# Nanobody substitutions against aromatic-ring-hydroxylating dioxygenase subunit beta

The target, aromatic-ring-hydroxylating dioxygenase subunit beta or a domain of it, has the sequence: MSAHRNDAEFRRQVEDFLYLEASYLDRPDLDRWIELYTDDGTYWMPAVEDQEDPHNHLSLIYDDRVMMEIRRRNFVHPRAASKDYAVRCSHLIGNVRITEFDEATGNCTVTSNFHCAYWYWEEQTLFAGTYRHELVMTDEGLRIRHKRVDLINADAVHGAIIIYL

The starting nanobody, numbered sequentially like the target, is: EVQLQESGGGLVQAGGSLRLSCAASGSISSDDVMGWYRQAPGKQREVVAVIEYDGIGYYVDSVKGRFTISRDNAKNTVYLQMNSLKPEDTAVYYCNVRSLYNGVFNEWGKGTLVTVSS

A model of the two together, with the target as the first chain:
Amino acid sequence: MSAHRNDAEFRRQVEDFLYLEASYLDRPDLDRWIELYTDDGTYWMPAVEDQEDPHNHLSLIYDDRVMMEIRRRNFVHPRAASKDYAVRCSHLIGNVRITEFDEATGNCTVTSNFHCAYWYWEEQTLFAGTYRHELVMTDEGLRIRHKRVDLINADAVHGAIIIYL
Amino acid sequence: EVQLQESGGGLVQAGGSLRLSCAASGSISSDDVMGWYRQAPGKQREVVAVIEYDGIGYYVDSVKGRFTISRDNAKNTVYLQMNSLKPEDTAVYYCNVRSLYNGVFNEWGKGTLVTVSS
Repeated sequence: MSAHRNDAEFRRQVEDFLYLEASYLDRPDLDRWIELYTDDGTYWMPAVEDQEDPHNHLSLIYDDRVMMEIRRRNFVHPRAASKDYAVRCSHLIGNVRITEFDEATGNCTVTSNFHCAYWYWEEQTLFAGTYRHELVMTDEGLRIRHKRVDLINADAVHGAIIIYL
Repeated sequence: EVQLQESGGGLVQAGGSLRLSCAASGSISSDDVMGWYRQAPGKQREVVAVIEYDGIGYYVDSVKGRFTISRDNAKNTVYLQMNSLKPEDTAVYYCNVRSLYNGVFNEWGKGTLVTVSS
């Protein structure tokens, strides 16, 4: 097989998809961001580094598609305990690696590192850690079935995390 | 801290109705959402319906038009009215409360069994 050329082209496709997701979070455009997920998609930010099961332990965020809609609604409404003051983000994503690839379906698992400069309520915070994306190939392109976000300081005391990272 | 107690489960014929209730002991704030999840044998727990403090409800497609979620904030209680029940609705139903912004506040009830016979 032409593994090197096909792998390089597919790796670029995966990278571009991760950059697209980040751009939606940076705008933010949560409507388009949520549409990157499958109907059964989930977003998980565990509260401990080695957490394997989101249902038996605390998480900083663990959202299905229903909870994503709720969080989006509360992000754009003034009564969500904030004044008319937008969150501003800048994501950097790197060290993208495809760790699993299913040749029959085109599905894959991807790991990467991220830094997110996060501006909210006159304070800038840096979130840093790793992503794991479980991606599925559909007729409309790549979609996210699972996104895991591991913060390097996941076990610290965190204030409110208003938006997805 | 917050404890959840479900009630209203049971055995019902297909086409029938049940009303689930879940009372929360302790403090519930306006940033907290309440909901119902279910787990059928051999399957993962899935969302059924979630309701915000202001009464806006959200539903998975398979139950839209048949199930209605509501809440009584004075009683810290959430309800799930389940109409036109089908055998595939058979599951243990779990009540959940969680903060939108404080990830450490996420509590589950013990569950109540709903069995829908054909």

All structures and binding effects described here are predicted by computation, and none has been measured.

## Y58->W

Adding Y58->W to the binder should leave binding about the same. In CDR2, the tyrosine rests against the target's helical residues V66 and I70, whereas tryptophan keeps I70 and trades V66 for E69 and R73. Either aromatic ring appears able to cover this surface. The starting sequence remains the working design, the best so far and the basis for the next candidate.

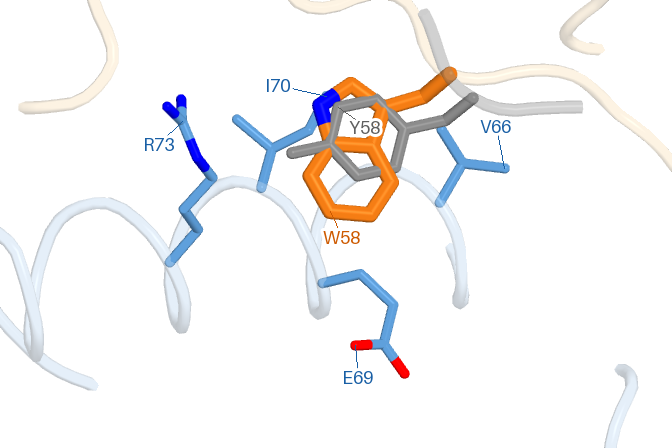
Y58->W beside target V66, E69, I70 and R73, with the old side chain gray, the new one orange and target residues blue. Here and below, any dashes link polar atoms that lie close in one sampled model; the text follows the consensus of the predictions, so the two can differ.

## G103->M/N106->S/E107->Y

Against the working design, G103->M/N106->S/E107->Y likely wins on binding. Glycine at CDR3 position 103 only grazes the target, but methionine lies against target I61, R71 and the C-terminal stretch I161 to Y164, forming a main-chain hydrogen bond with I161. Its flexible, nonpolar side chain suits this largely hydrophobic site. Neither S106 nor Y107 makes steady contact.

The pose also shifts: binder R98 gains a salt bridge to target D63, while binder D54 loses its bridge to R73. Methionine is a plausible contributor, although this candidate does not isolate it. All three substitutions are carried forward.

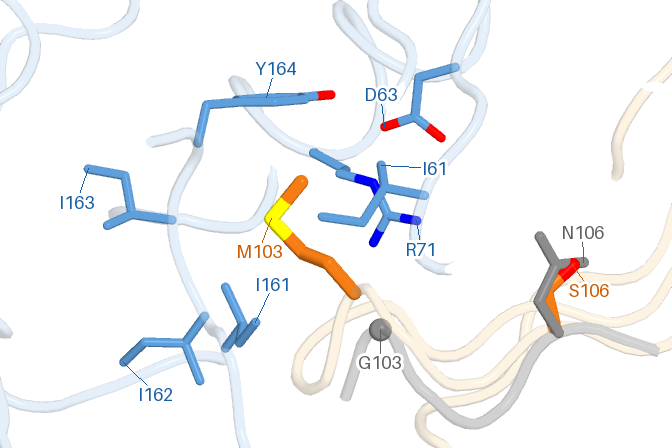
G103->M/N106->S with target I61, D63, R71 and I161 to Y164, the old binder superposed on the new pose.

## Y58->A/R98->Y/V104->Q

The interaction between the target and the Y58->A/R98->Y/V104->Q variant is predicted to suffer. Alanine at 58 scarcely reaches target I70. In CDR3, tyrosine at 98 preserves contact with target Y62 and M67 but replaces the D63 salt bridge with a hydrogen bond. Polar glutamine at 104 gives up valine's packing against target L60, I61 and I161. Any of these losses could matter, and the working design is retained.

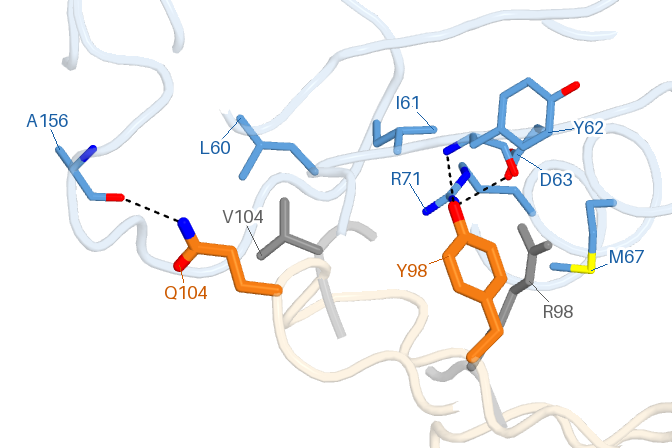
R98->Y/V104->Q near target L60, I61, Y62, D63, M67 and R71.

## D31->S/S99->G/Y101->I

Introducing D31->S/S99->G/Y101->I should tighten binding. The substituted residues' own contacts do not explain why: position 31 in CDR1 has no stable partner, glycine at 99 keeps serine's backbone hydrogen bond to target R71, and isoleucine at 101 is as peripheral as tyrosine was.

Elsewhere, binder Y37 gains contact with target D64, F105 with target L58, and L100 a backbone hydrogen bond to target R71, although V104 loses target I61. CDR3 may simply settle more favorably. This candidate becomes the working design.

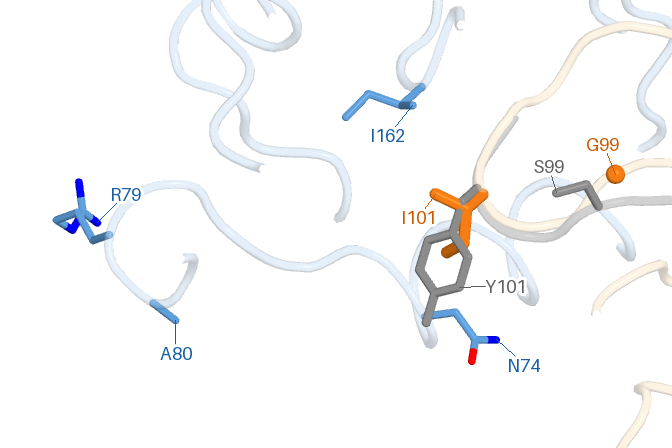
Y101->I/S99->G with target N74, R79, A80 and I162.

## V50->L/M103->A/F105->V

Compared with the working design, V50->L/M103->A/F105->V likely loses on binding. Leucine at CDR2 position 50 adds target M67 to valine's contacts with V66 and I70. In CDR3, however, alanine keeps none of methionine's contacts, neighboring N102 loses target A160 and I161, and valine at 105 retains target L58 but not L60. The smaller loop residues probably leave hydrophobic surface uncovered. The candidate is set aside.

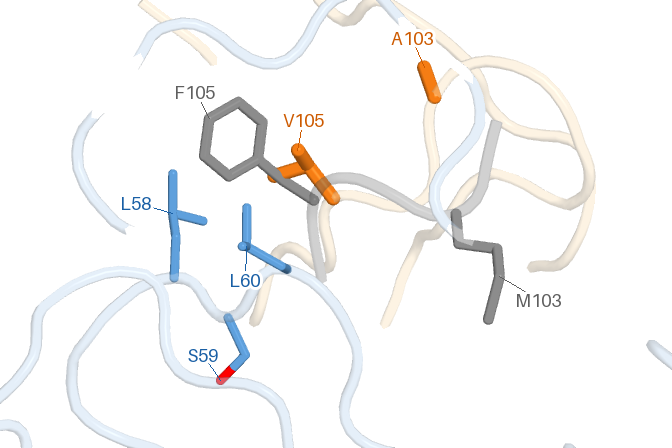
M103->A/F105->V with target L58, S59 and L60, the old binder superposed on the new pose.

## Y58->R/L100->V/F105->M

The modelled interaction suffers greatly with Y58->R/L100->V/F105->M. Arginine at 58 puts a positive charge beside target R73, where the working design's tyrosine forms a hydrogen bond. Methionine at 105 fails to hold target L58 and L60, and binder S106 loses the main-chain hydrogen bond it now has with target S59. Valine at 100 preserves leucine's contacts and adds target I70. Repulsion and lost packing are both plausible causes, and nothing is adopted.

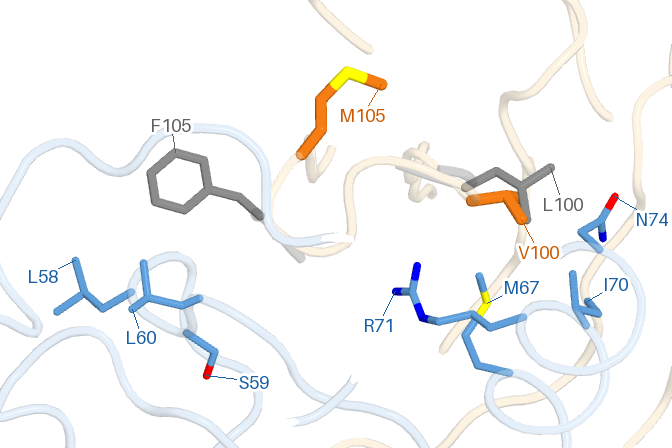
L100->V/F105->M with target L58, L60, I70, R71 and N74.

## L100->V/N102->I/F105->L

Adding L100->V/N102->I/F105->L should make binding much weaker. Valine again keeps the contacts with target R71 and N74. Isoleucine at 102 still meets target A160, but its side chain cannot reproduce asparagine's hydrogen bond to the I161 backbone. Leucine at 105 holds target L60 but not L58, and framework W108 loses its hydrogen bond to target P54. The loop seems less well secured, and the working design stands.

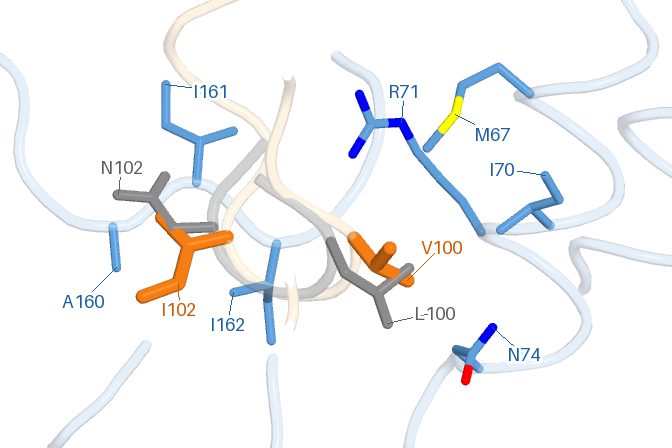
L100->V/N102->I with target I70, R71, N74, A160 and I161.

## M103->S

Against the working design, M103->S is predicted to lose on binding. Serine has no lasting contact where methionine engages target I61, R71 and I161 to Y164. Binder N102 also releases target A160 and I161, and L100 loses its hydrogen bond to target R71. Since the substitution is made alone, it suggests that the long nonpolar side chain both fills a site and steadies the surrounding loop. Methionine is kept.

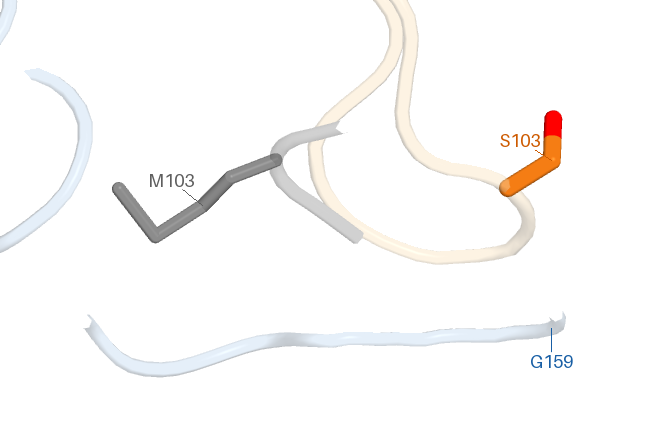
M103->S near target G159, the old binder superposed on the new pose.

## N102->W/M103->R/F105->I

The interaction with the N102->W/M103->R/F105->I variant is expected to deteriorate sharply. Tryptophan at 102 reaches target Y120 and keeps A160, but forfeits the hydrogen bond to I161. Arginine at 103 leaves methionine's site and merely brushes target H158, suggesting that length is insufficient when a side chain is charged. Isoleucine at 105 contacts target L58 without L60. The working design is unchanged.

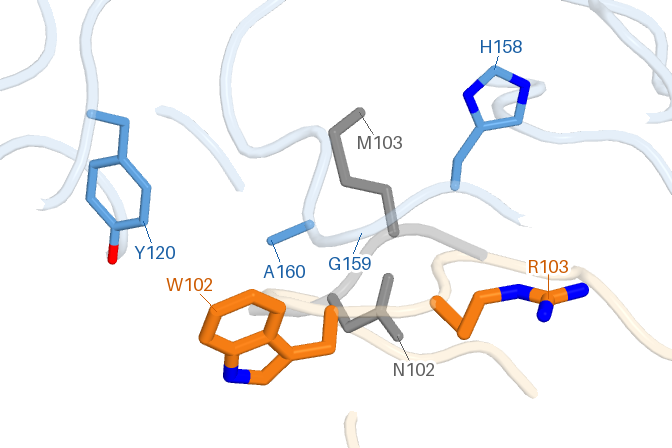
M103->R/N102->W with target Y120, H158, G159 and A160, the old binder superposed on the new pose.

## Y58->L

Making the single substitution Y58->L should weaken binding. Leucine touches target V66 and I70 but cannot form tyrosine's hydrogen bond to R73, and more distant contacts lapse between binder F105, S106 and W108 and target L60, S59 and P54, respectively. Given the earlier tie with tryptophan, a broad aromatic ring may matter more than the hydroxyl itself. Tyrosine stays.

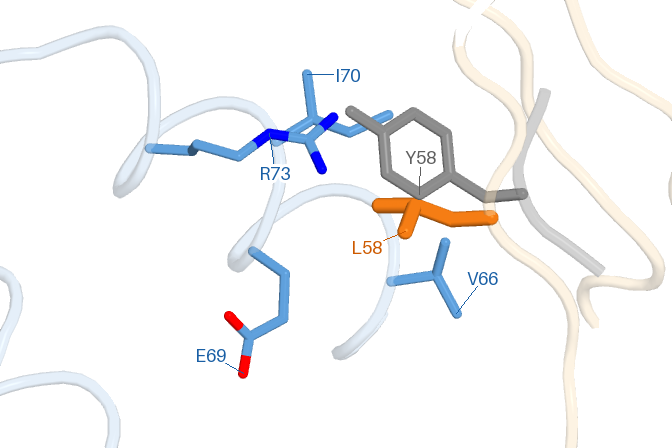
Y58->L beside target V66, E69, I70 and R73.

## G99->R/S106->H/Y107->L

Relative to the working design, G99->R/S106->H/Y107->L likely loses heavily on binding. Arginine at 99 retains the backbone hydrogen bond to target R71. Histidine at 106, however, loses the main-chain pairing with target S59, and leucine at 107 drops the contact that tyrosine has by now formed with target L58. Binder F105 and W108 lose packing too, so the end of CDR3 appears to lift away. None of the three is kept.

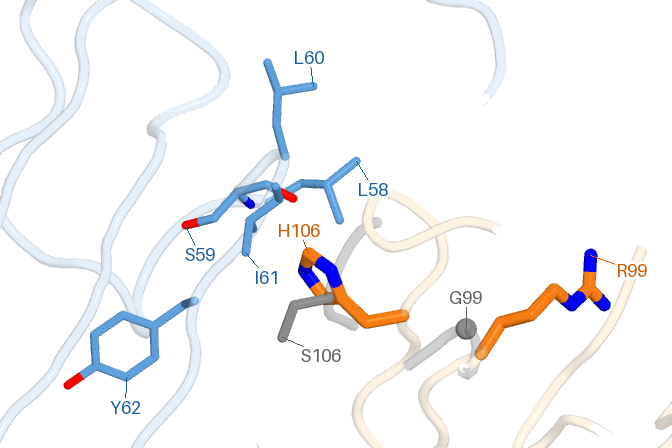
S106->H/G99->R with target L58 to Y62.

## L100->V/I101->S/F105->L

Predicted binding suffers markedly in the L100->V/I101->S/F105->L variant. Valine preserves the contacts at 100, and position 101 remains marginal as serine. Leucine at 105 holds neither target L58 nor L60, while binder S106 and W108 lose their hydrogen bonds to target S59 and P54. Removing the phenyl ring is a plausible cause, although a cost from valine or serine cannot be excluded. The candidate is dropped.

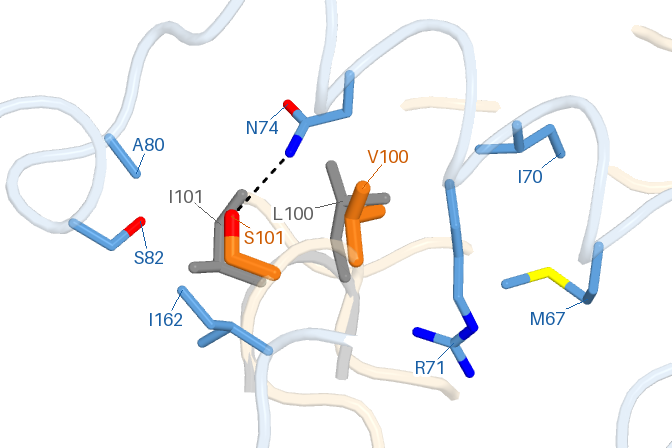
L100->V/I101->S with target I70, R71, N74, S82 and I162.

## R98->N/F105->H/S106->W

Adding R98->N/F105->H/S106->W should weaken binding substantially. In the working design, R98 bridges to target D63 and D64, bonds to the Y62 backbone and lies against M67, despite the nearby positive R71. The shorter, neutral asparagine only hydrogen-bonds to R71. Histidine, more polar than phenylalanine, loses both target leucines. Tryptophan at 106 gains packing and hydrogen bonds along target L58 to L60, but these apparently do not compensate. The working design is retained.

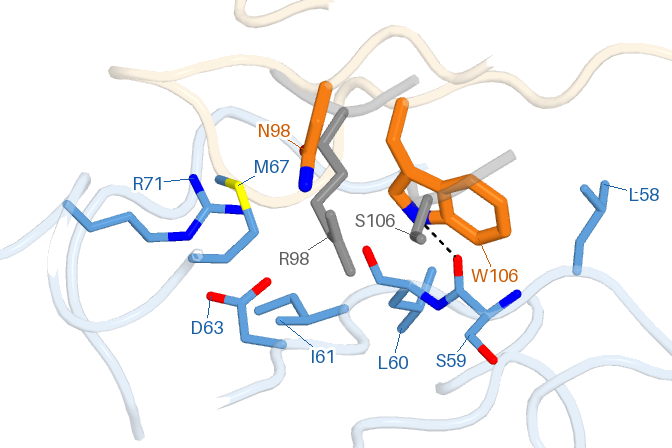
S106->W/R98->N with target L58, S59, L60, D63, M67 and R71.

## Y58->L/R98->F/F105->L

Against the working design, Y58->L/R98->F/F105->L likely loses by a wide margin. Leucine at 58 again lacks the hydrogen bond to target R73. Phenylalanine at 98 keeps target M67 but offers nothing to the aspartates or the Y62 backbone, and leucine at 105 has no steady partner. Y58->L is unfavorable alone, and the CDR3 changes probably deepen the loss. The candidate is not adopted.

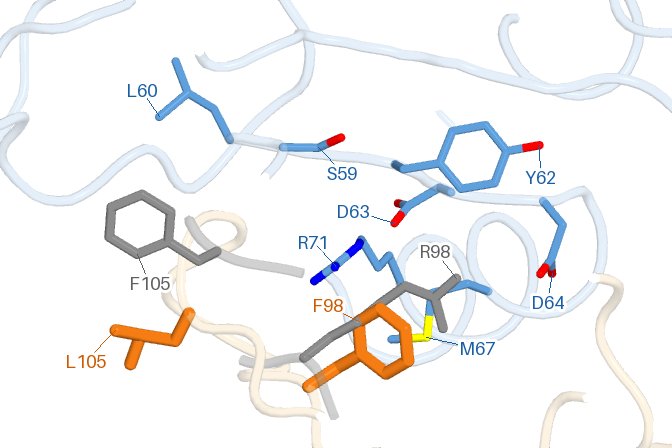
R98->F/F105->L with target L60, Y62, D63, D64 and M67.

## V33->S/I101->Y/M103->G

The interaction between the target and the V33->S/I101->Y/M103->G variant likely suffers. Serine in CDR1 loses valine's contact with target M67, and glycine vacates methionine's site. The pose shifts, and binder G99 and L100 lose their hydrogen bonds to target R71. Tyrosine at 101 now meets target A80 and I162 and bonds to the N74 backbone, seemingly too little to offset the losses. The working design stands.

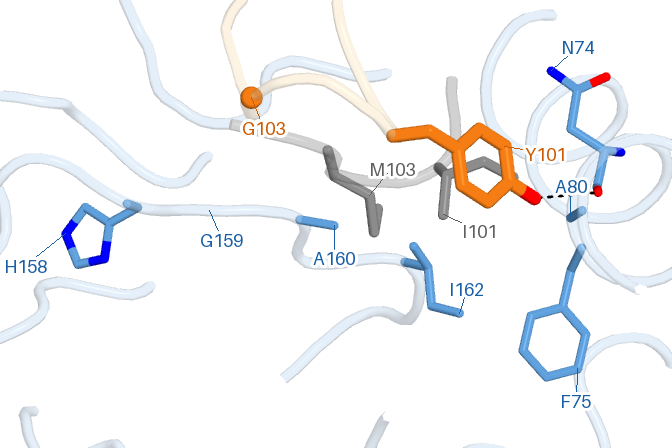
M103->G/I101->Y with target N74, A80, H158, G159 and I162, the old binder superposed on the new pose.

## S106->G

On its own, S106->G should make binding much weaker. The main-chain hydrogen bond to target S59 disappears, and binder W108 loses target P54 and Y62. Glycine has the backbone atoms that bond requires, so the cause is probably conformational: extra flexibility may loosen this segment. Bulky histidine and tryptophan also appear in unfavorable candidates, consistent with a preference for a small residue other than glycine. Serine is kept.

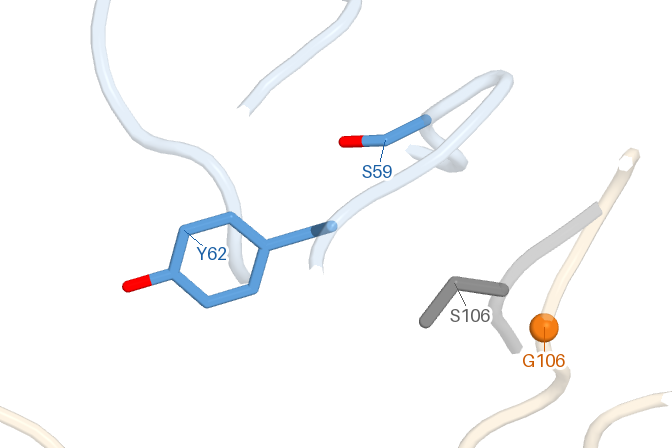
S106->G with target S59 and Y62.

## D32->N

Against the working design, D32->N likely wins on binding. The substitution removes a negative charge from CDR1 while preserving side-chain shape. Neither residue contacts the target steadily, so direct contacts do not explain the gain, which may reflect loop conformation or longer-range electrostatics. The substitution is carried forward.

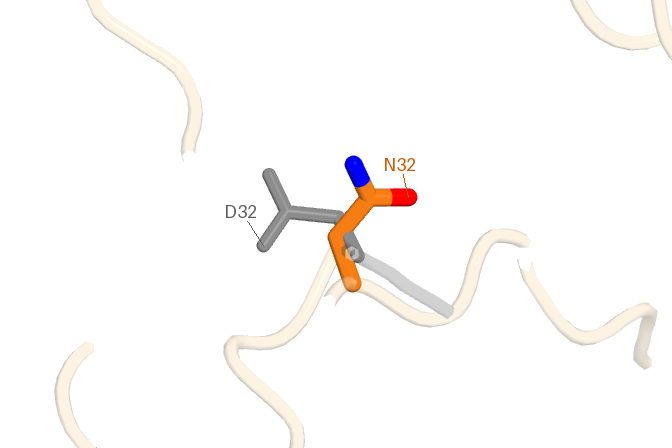
D32->N, with no target residue close enough to be drawn.

## The final design and the target's preferences

The best design overall carries D31->S/D32->N/S99->G/Y101->I/G103->M/N106->S/E107->Y. It has a confidently modelled interface and is predicted to bind far better than the starting nanobody.

Its sequence is: EVQLQESGGGLVQAGGSLRLSCAASGSISSSNVMGWYRQAPGKQREVVAVIEYDGIGYYVDSVKGRFTISRDNAKNTVYLQMNSLKPEDTAVYYCNVRGLINMVFSYWGKGTLVTVSS

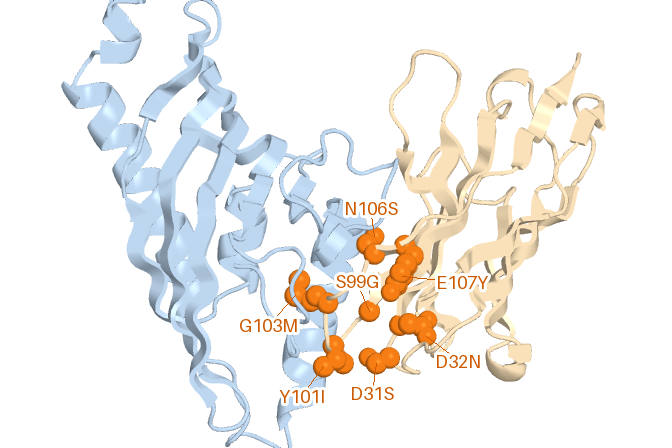
The final complex, with the target pale blue, the binder pale orange and side chains differing from the start shown as orange spheres.

The predictions favor an interface carried mainly by CDR3. Single substitutions support a long, nonpolar methionine at 103, against target I61 and I161 to Y164, and serine at 106, whose backbone pairs with target S59. They also favor an aromatic residue at CDR2 position 58, over target I70, and asparagine over aspartate at 32.

Combined substitutions point, less conclusively, to arginine at 98 for target D63, asparagine at 102 for the I161 backbone, and hydrophobic V104 and F105 for target I161, L60 and L58. Binder G99 and L100 hold target R71 through their backbones, while E52, never varied, pairs with target R73 and N74.

The predictions disfavor small or charged residues at 103, glycine or bulky residues at 106, and nonaromatic residues at 58, including a positive charge beside target R73. Every candidate that replaces R98 or F105 is also predicted to bind more weakly, though neither is changed alone.